The target is the tRNA threonylcarbamoyladenosine biosynthesis protein TsaE, from Pseudomonadota.

Target sequence: MSDKVWLVDEGQLQKVARGVAPQLRPGDLIFLSGDLGTGKTTFARATIQELGFKGVVSSPTFTLVETYQTRSGPVIHIDLYRLEHEAELETIGIRDHLDGESICLIEWPQKGAGLLPVPDIMIGLEYAGARRRVTVTGRPGRTLNLGIAE

Starting minibinder sequence: MKEEKELSKEEREAVKELARELKKEMREGKDDIARLTRDEAWELLEDFQVLAEDGEVSPEDFDAVIKAIFYIVRNNQ

Predicted starting complex, target first:
């Protein structure tokens, strides 16, 4: 099954991301769901870095969109937290970024509900005291090797 | 887009009914959500995406299905 749940600290969260990253395919759409401070950006950064990007990965503070060149092709990191209207998705060209070649990591995906397709993978992050509960689930028919030991 | 799916008028009304029921169950913490398989919950998300494109379900409805999928996966561990 392509589903697993972990209870993690920050280092273990990064290990989960590094285990998932090599299994991503060109065109994969990944939803990162969770409240502020649960580790969505940390997960995205670890994923992008594991795919070979060597520079600084920062949160998309004002642009909504950041693009990284990796060994798996373009990776696009989108944060919809500040989105006020769905029409703004058209302005940032979201459909152009969903091109079947780029891996797309989207934080706060419910903000884009009318324009975002069904994802290939969803990552759920929630508080569990000082730790986080991380859920990885793949769309039906998607195979993921989630034997990432802790 | 990865997939296009058409739903009849009757199917759309059934999906909206399930959305209301699911939102109520998530708010109340009921065990009935755990009766869906993970594949059934993912398929419901596909149906919701179709309705969301047409403006027939809200971002809150979409988020509720996403959270229901996580709940079901966690409950199956």
């Amino acid at each position: 099954m392509s589903d697993k749940v972990w209870l993690v600290d920050e280092g273990q969260l990064q290990k989960v991301a590094r285990g998932v990253a090599p299994q991503l395919r060109p065109g994969d759409l990944i939803f990162l769901s969770g409240d502020l401070g649960t580790g969505k950006t940390t997960f995205a950064r670890a994923t992008i870095q594991e795919l070979g990007f060597k520079g600084v990965v920062s949160s998309p503070t004002f642009t909504l969109v950041e693009t990284y060149q990796t060994r798996s092709g373009p990776v696009i990191h989108i944060d919809l937290y500040r989105l006020e209207h769905e029409a703004e998705l058209e302005t940032i060209g979201i459909r152009d970024h969903l091109d079947g070649e780029s891996i797309c990591l989207i934080e706060w995906p419910q903000k884009g509900a009318g324009l975002l397709p069904v994802p290939d993978i969803m990552i759920g992050l929630e508080y569990a005291g000082a730790r986080r509960r991380v859920t990885v689930t793949g769309r039906p028919g998607r195979t993921l090797n989630l034997g990432i030991a802790e | 887009m990865k997939e296009e799916k058409e739903l009849s008028k009757e199917e759309r009304e059934a999906v909206k009914e399930l959305a209301r029921e699911l939102k109520k169950e998530m708010r109340e913490g009921k065990d009935d959500i755990a009766r869906l398989t993970r594949d059934e919950a993912w398929e419901l998300l596909e149906d919701f995406q179709v309705l969301a494109e047409d403006g027939e379900v809200s971002p809150e409805d979409f988020d509720a299905v996403i959270k229901a999928i996580f709940y079901i996966v966690r409950n199956n561990q």

Nothing here was measured: every structure and every effect on binding is a model's prediction.

What happens when the starting binder takes E53->T in helix 2 and F70->M in helix 3? Predicted binding is unchanged. T53, like the glutamate, only grazes target G114. M70 loses target S33 but keeps the ring's other neighbours, including M122 and T135, so a flexible hydrophobic chain seems adequate. The starting design remains the template, the running best on which each variant is built.

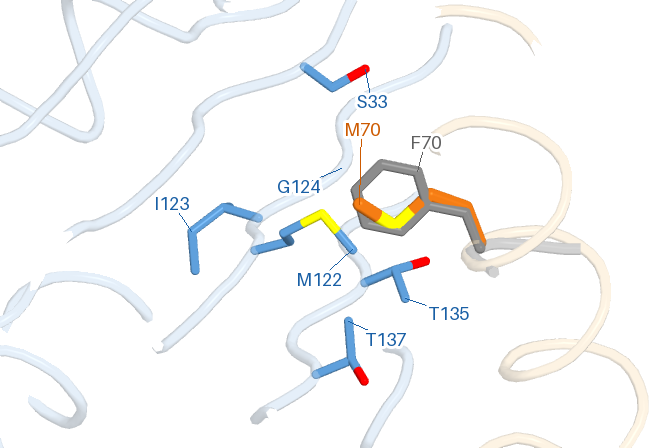
F70->M beside target S33, M122 and T135, with the old side chain gray, the new one orange and target residues blue. Each close-up shows one of several predicted models, with close polar atoms joined by dashes; the text counts only contacts that most of the models share.

How does F70->L fare alongside E46->K in helix 2? The pair leaves predicted binding about the same. The smaller leucine holds target M122, G124 and T135, while binder V73 picks up T137. K46 still touches target V118 but loses the salt bridge to R139, which suggests that bridge is dispensable.

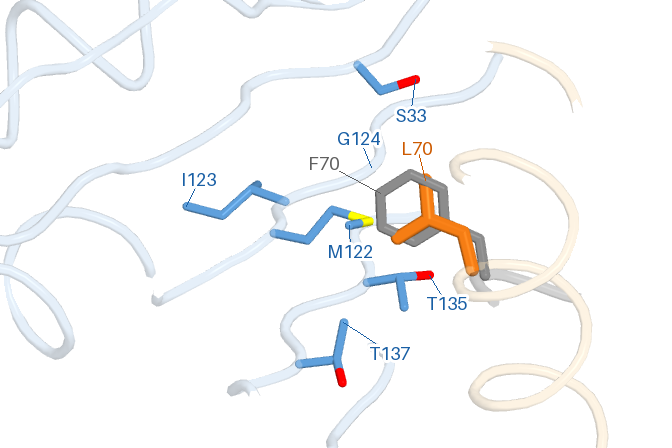
F70->L with target M122, G124, T135 and T137.

What about M1->V at the binder's N-terminus, with Q49->N in helix 2? There is no real change in predicted binding. Both positions let go of target P117, but the shorter N49 keeps V118 and hydrogen-bonds to the backbone of L116, perhaps in compensation.

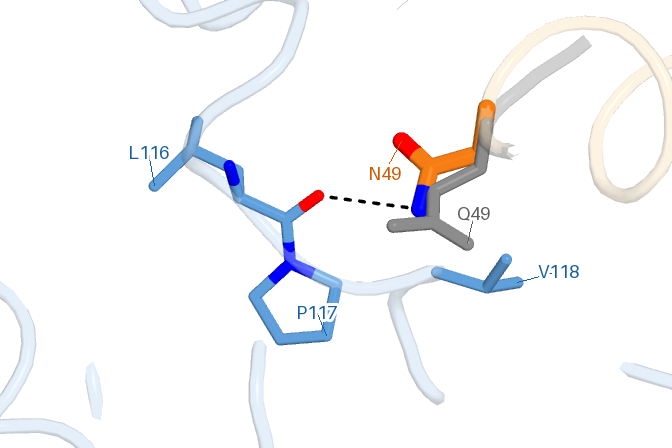
Q49->N with target L116, P117 and V118.

What comes of enlarging side chains with E3->W in the binder's opening loop and V73->M in helix 3? This variant is predicted to weaken binding. W3 finds target P117 and V118, and M73 adds T137. However, binder I66 loses target F31, F70 loses T137 and Q77 loses K4. The added bulk may disturb the existing fit.

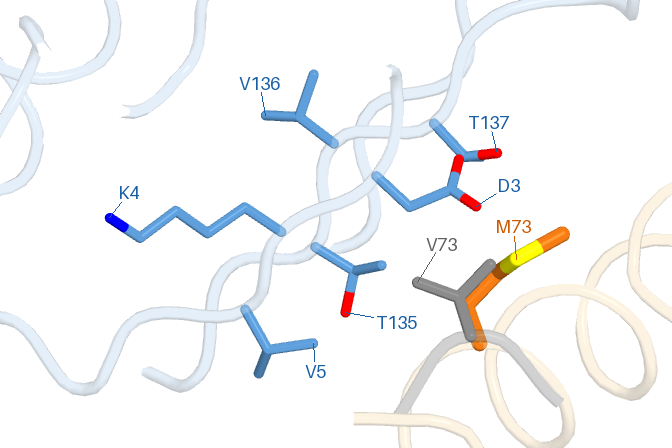
V73->M with target D3, T135 and T137.

Does anything follow from L45->M in helix 2 and D63->E in helix 3? Predicted binding holds level. Methionine extends from target P119 to V118 and M122, and the longer acid hydrogen-bonds to target Q110, while binder Q49 loses V118. New contacts need not bring a predicted gain.

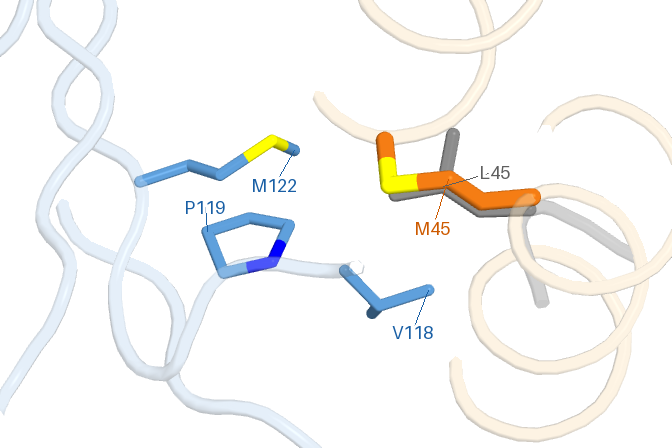
L45->M with target V118, P119 and M122.

Suppose the binder takes R38->N in helix 2 and V73->N? It becomes a far poorer predicted binder. R38 made a salt bridge with target D3 and hydrogen bonds to T137 and the G138 backbone; short, neutral asparagine scarcely reaches them. N73 loses target T135, and binder Q77 loses its backbone hydrogen bond to V5. Either swap could be responsible.

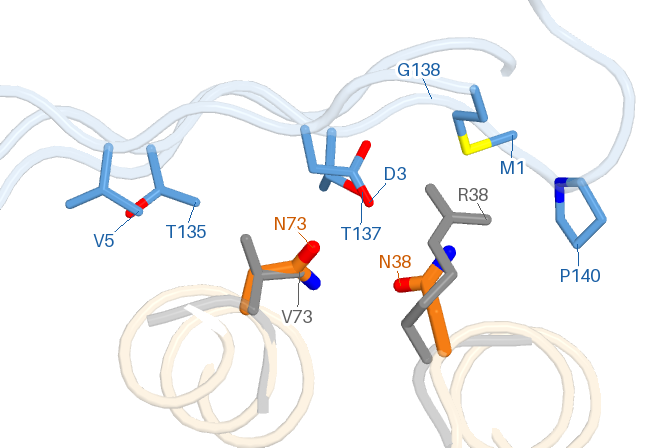
R38->N and V73->N with target D3, T135, T137 and G138.

And if E53->T is paired with F70->L? Predicted binding stays where it was. T53 again only brushes target G114, and L70 gives up S33, I123 and T137 while keeping M122, G124 and T135. This strand surface apparently does not require an aromatic ring.

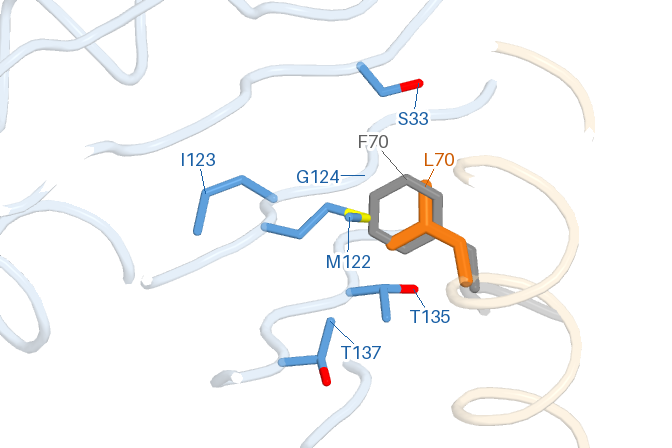
F70->L with target S33, M122, G124 and T135.

What is the effect of E3->M and Q77->T, at the binder's two ends? Predicted binding is essentially unaltered. Neither residue at position 3 settles against the target. Q77 lay along target K4 and V5, hydrogen-bonding to the V5 backbone, whereas T77 touches D3 instead, so that bond looks optional.

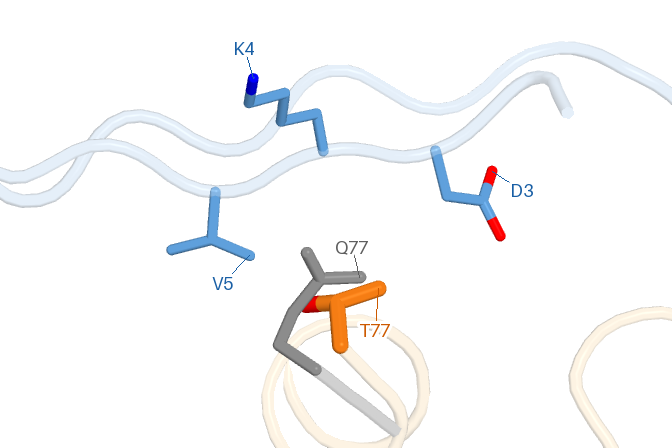
Q77->T with target D3, K4 and V5.

How does helix 2 respond to E46->M and A52->P? The swaps are predicted to impair binding severely. The variant cannot be placed reliably, so its contacts are unknown. E46 had met target V118 and R139, and A52 had rested against A113. Proline, which breaks helical hydrogen bonding, is the likelier cause, though it is not tested alone.

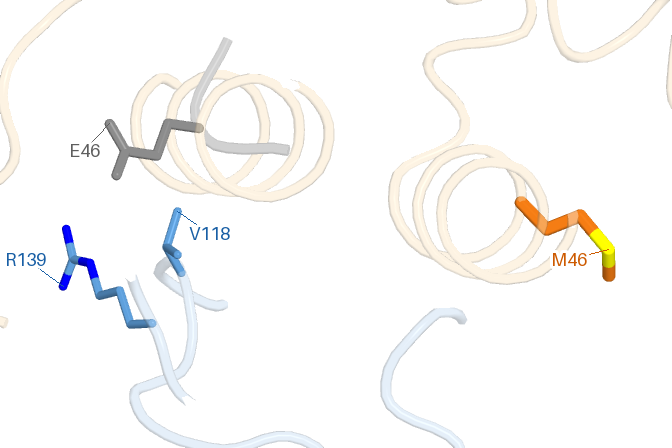
E46->M laid onto the earlier design's pose, with target V118 and R139.

What do Q49->T in helix 2 and F62->Y in helix 3 do? Together they are predicted to strengthen binding. Compact T49 keeps target P117 and V118. Y62 stays on target A113 and trades F31 for Q110, a polar neighbour that may suit its hydroxyl. The credit cannot be divided, and both swaps enter the template.

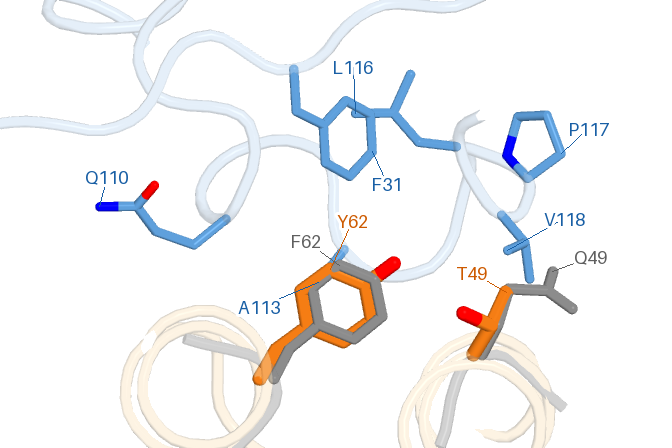
F62->Y and Q49->T with target F31, Q110, A113, P117 and V118.

Where do I69->W in helix 3 and Q77->D at the C-terminus lead? Predicted binding is sharply reduced. W69 keeps target M122 and adds T137, but binder F70 loses T137, D39 loses P140 and E46 loses its bridge to R139. D77 hardly reaches target V5. Tryptophan may crowd the interface, and the new acid may be unwelcome near target D3.

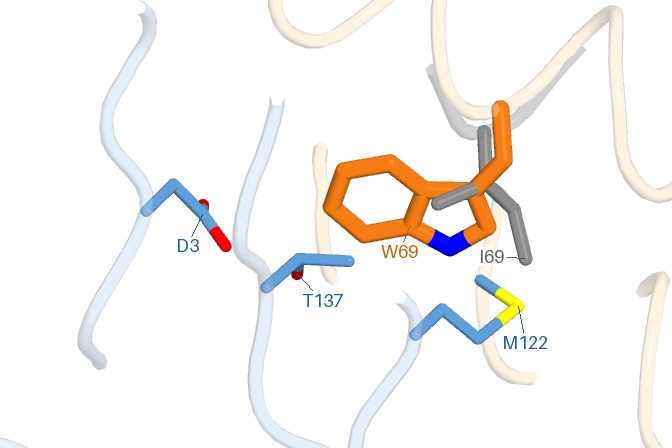
I69->W with target D3, M122 and T137.

How do lysines compare with arginines, in R38->K and helix 3's R74->K? The result is a poorer predicted binder. The salt bridges survive, from K38 to target D3 and from K74 to E126. But K38 lacks the hydrogen bond to target T137, K74 leaves R133, and binder Q77 loses its bond to V5. Charge alone may not replace arginine's broad hydrogen-bonding tip.

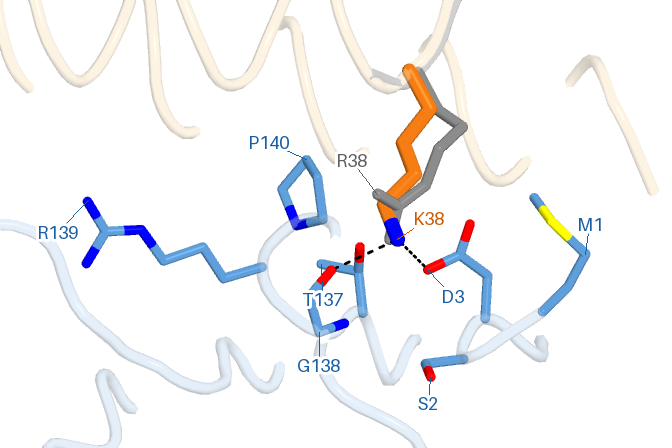
R38->K with target D3, T137 and G138.

What becomes of the binder with W42->R in helix 2 and I66->Y in helix 3? Binding is predicted to weaken greatly, and no dependable bound arrangement emerges. W42 had nestled among target V118, P119, M122 and the stretch from T137 to P140, hydrogen-bonding to T137. I66 had covered target F31 and M122. A charge and a bulky ring plausibly suit these largely hydrophobic spots badly.

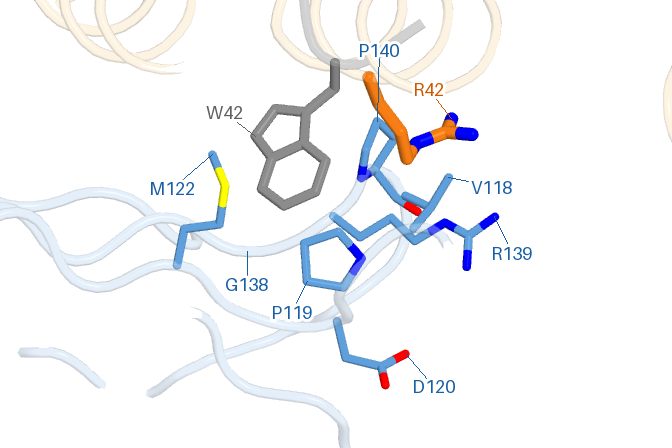
W42->R laid onto the earlier design's pose, with target V118, P119, M122 and P140.

What if R38->K comes with K2->R in the opening loop? Predicted binding is unchanged. R2 merely skims target P117, while K38 again keeps D3 and the G138 backbone and loses T137. Lysine can evidently serve here, so it seems insufficient to explain the double-lysine result.

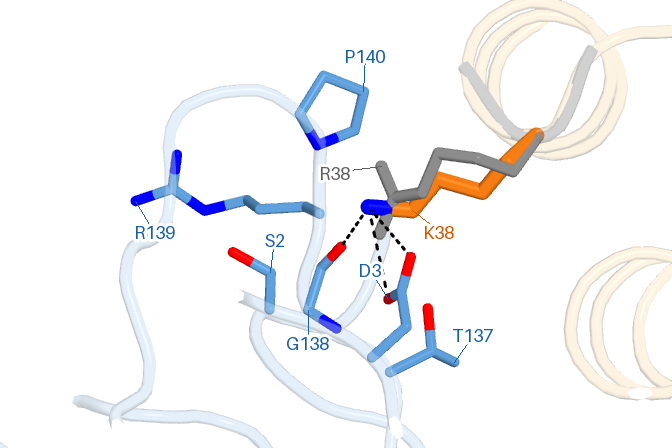
R38->K with target D3, T137, G138 and R139.

What results from W42->Y and E46->P, a turn apart in helix 2? This is a much poorer predicted binder, with no trustworthy placement on the target. Tyrosine may underfill tryptophan's site around target P119 and M122, and proline may distort the helix where E46 met V118 and R139. Their effects cannot be separated.

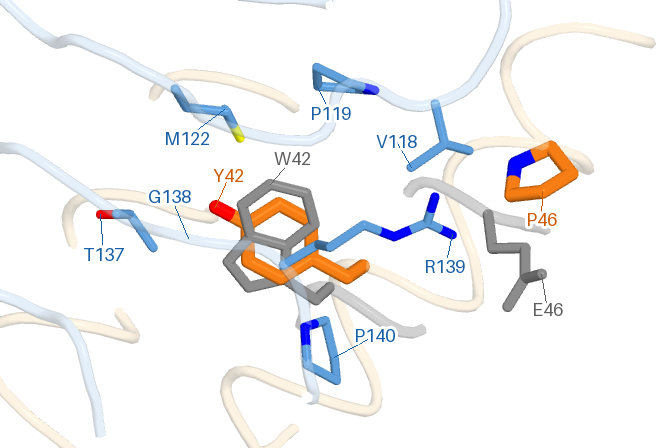
W42->Y and E46->P with target V118, P119, M122 and R139.

What follows from D39->K in helix 2, with Y62->F restoring the original ring? Predicted binding is reduced. K39 nearly loses target P140, and its neighbour R38 loses the hydrogen bond to T137. F62 regains target F31 while keeping Q110 and A113. The missing hydroxyl may matter, but so may the reversed charge.

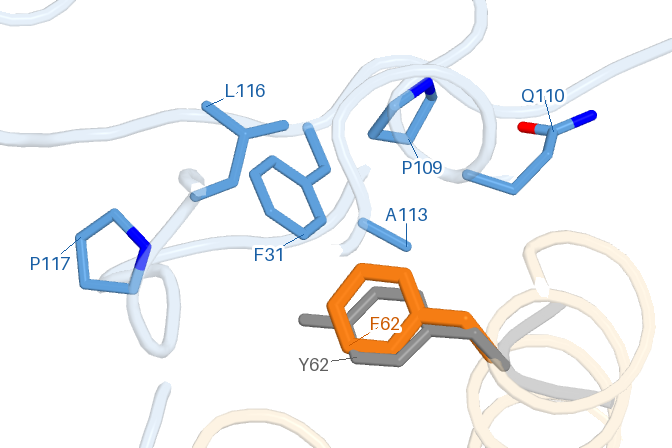
Y62->F with target F31, Q110 and A113.

How does R74->K behave with Q77->E? Predicted binding barely moves. K74 keeps the salt bridge to target E126 and leaves V5, while E77 touches V5 without hydrogen-bonding. Each lysine swap is thus tolerated in a variant that retains the other arginine; the contacts do not clearly explain why they fare worse together.

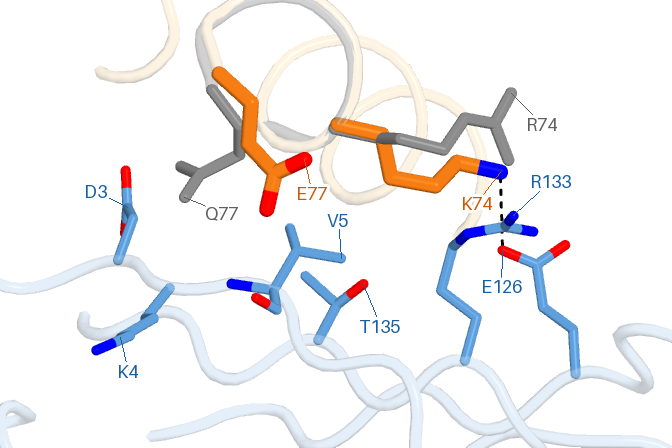
R74->K and Q77->E with target V5, E126 and R133.

What happens with E53->H in helix 2 and D63->L in helix 3? The pair is predicted to improve binding. Where glutamate only grazed target G114, histidine lies against G114 and L115 and hydrogen-bonds to the backbone of L115 and L116. L63 keeps target Q110 without the charge, and binder P59 joins it. Histidine's grip on the loop is an appealing explanation, though not isolated. Both swaps join the template.

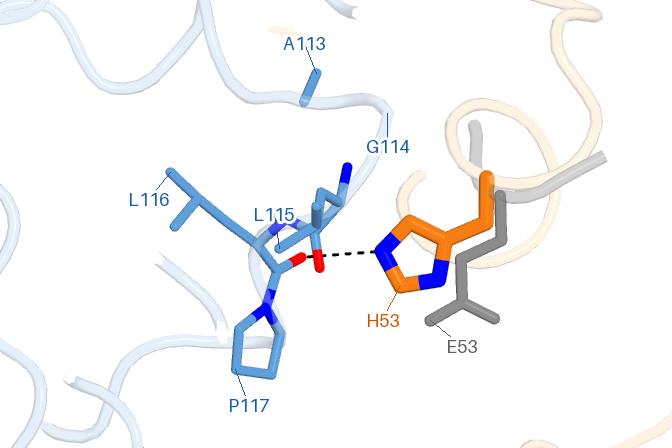
E53->H with target G114, L115 and L116.

How do E21->A in helix 1 and Y62->H compare with this template? They are predicted to impair binding. Position 21 has no lasting target contact either way. The smaller H62 keeps target A113 but loses Q110, the more direct explanation, although an effect of A21 on the binder's fold is possible.

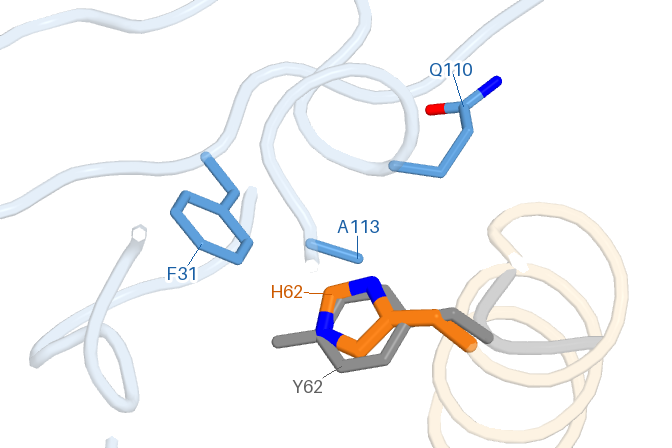
Y62->H with target F31, Q110 and A113.

The best design overall carries Q49->T, E53->H, F62->Y and D63->L. It is a far better predicted binder than the start, with a confidently modelled interface.

Final sequence: MKEEKELSKEEREAVKELARELKKEMREGKDDIARLTRDEAWELLEDFTVLAHDGEVSPEDYLAVIKAIFYIVRNNQ

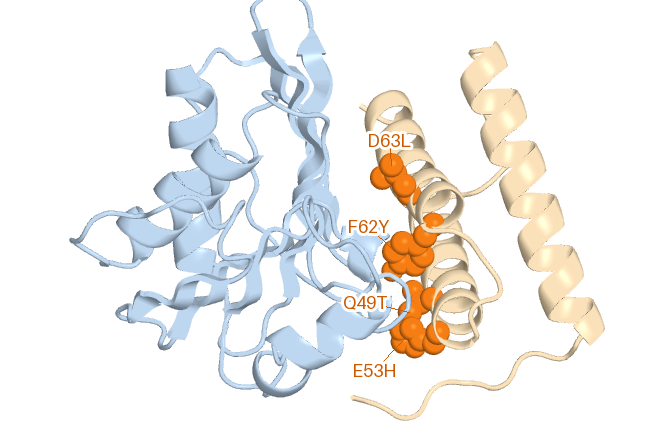
The whole final complex, with the target pale blue, the binder pale orange and side chains that differ from the start as orange spheres.

What does TsaE want from a binder? The predictions favor a hydrophobic centre around target P119 and M122, supplied by binder W42, L45, I66, I69 and F70, with methionine accepted at 45 and methionine or leucine at 70. Beside it, they favor a long positive side chain at 38 reaching target D3. Along the target surface from Q110 to V118, they favor T49 with Y62, and H53 with L63, the histidine bonding to exposed backbone. The binder's ends and the salt bridge from position 46 appear more forgiving.

Because swaps came in pairs, the cautions are inferences. The predictions argue against proline in helix 2, replacing W42, extra bulk at 66, 69 or 73, asparagines at 38 and 73, lysines at both 38 and 74, lysine at 39 and a smaller ring at 62.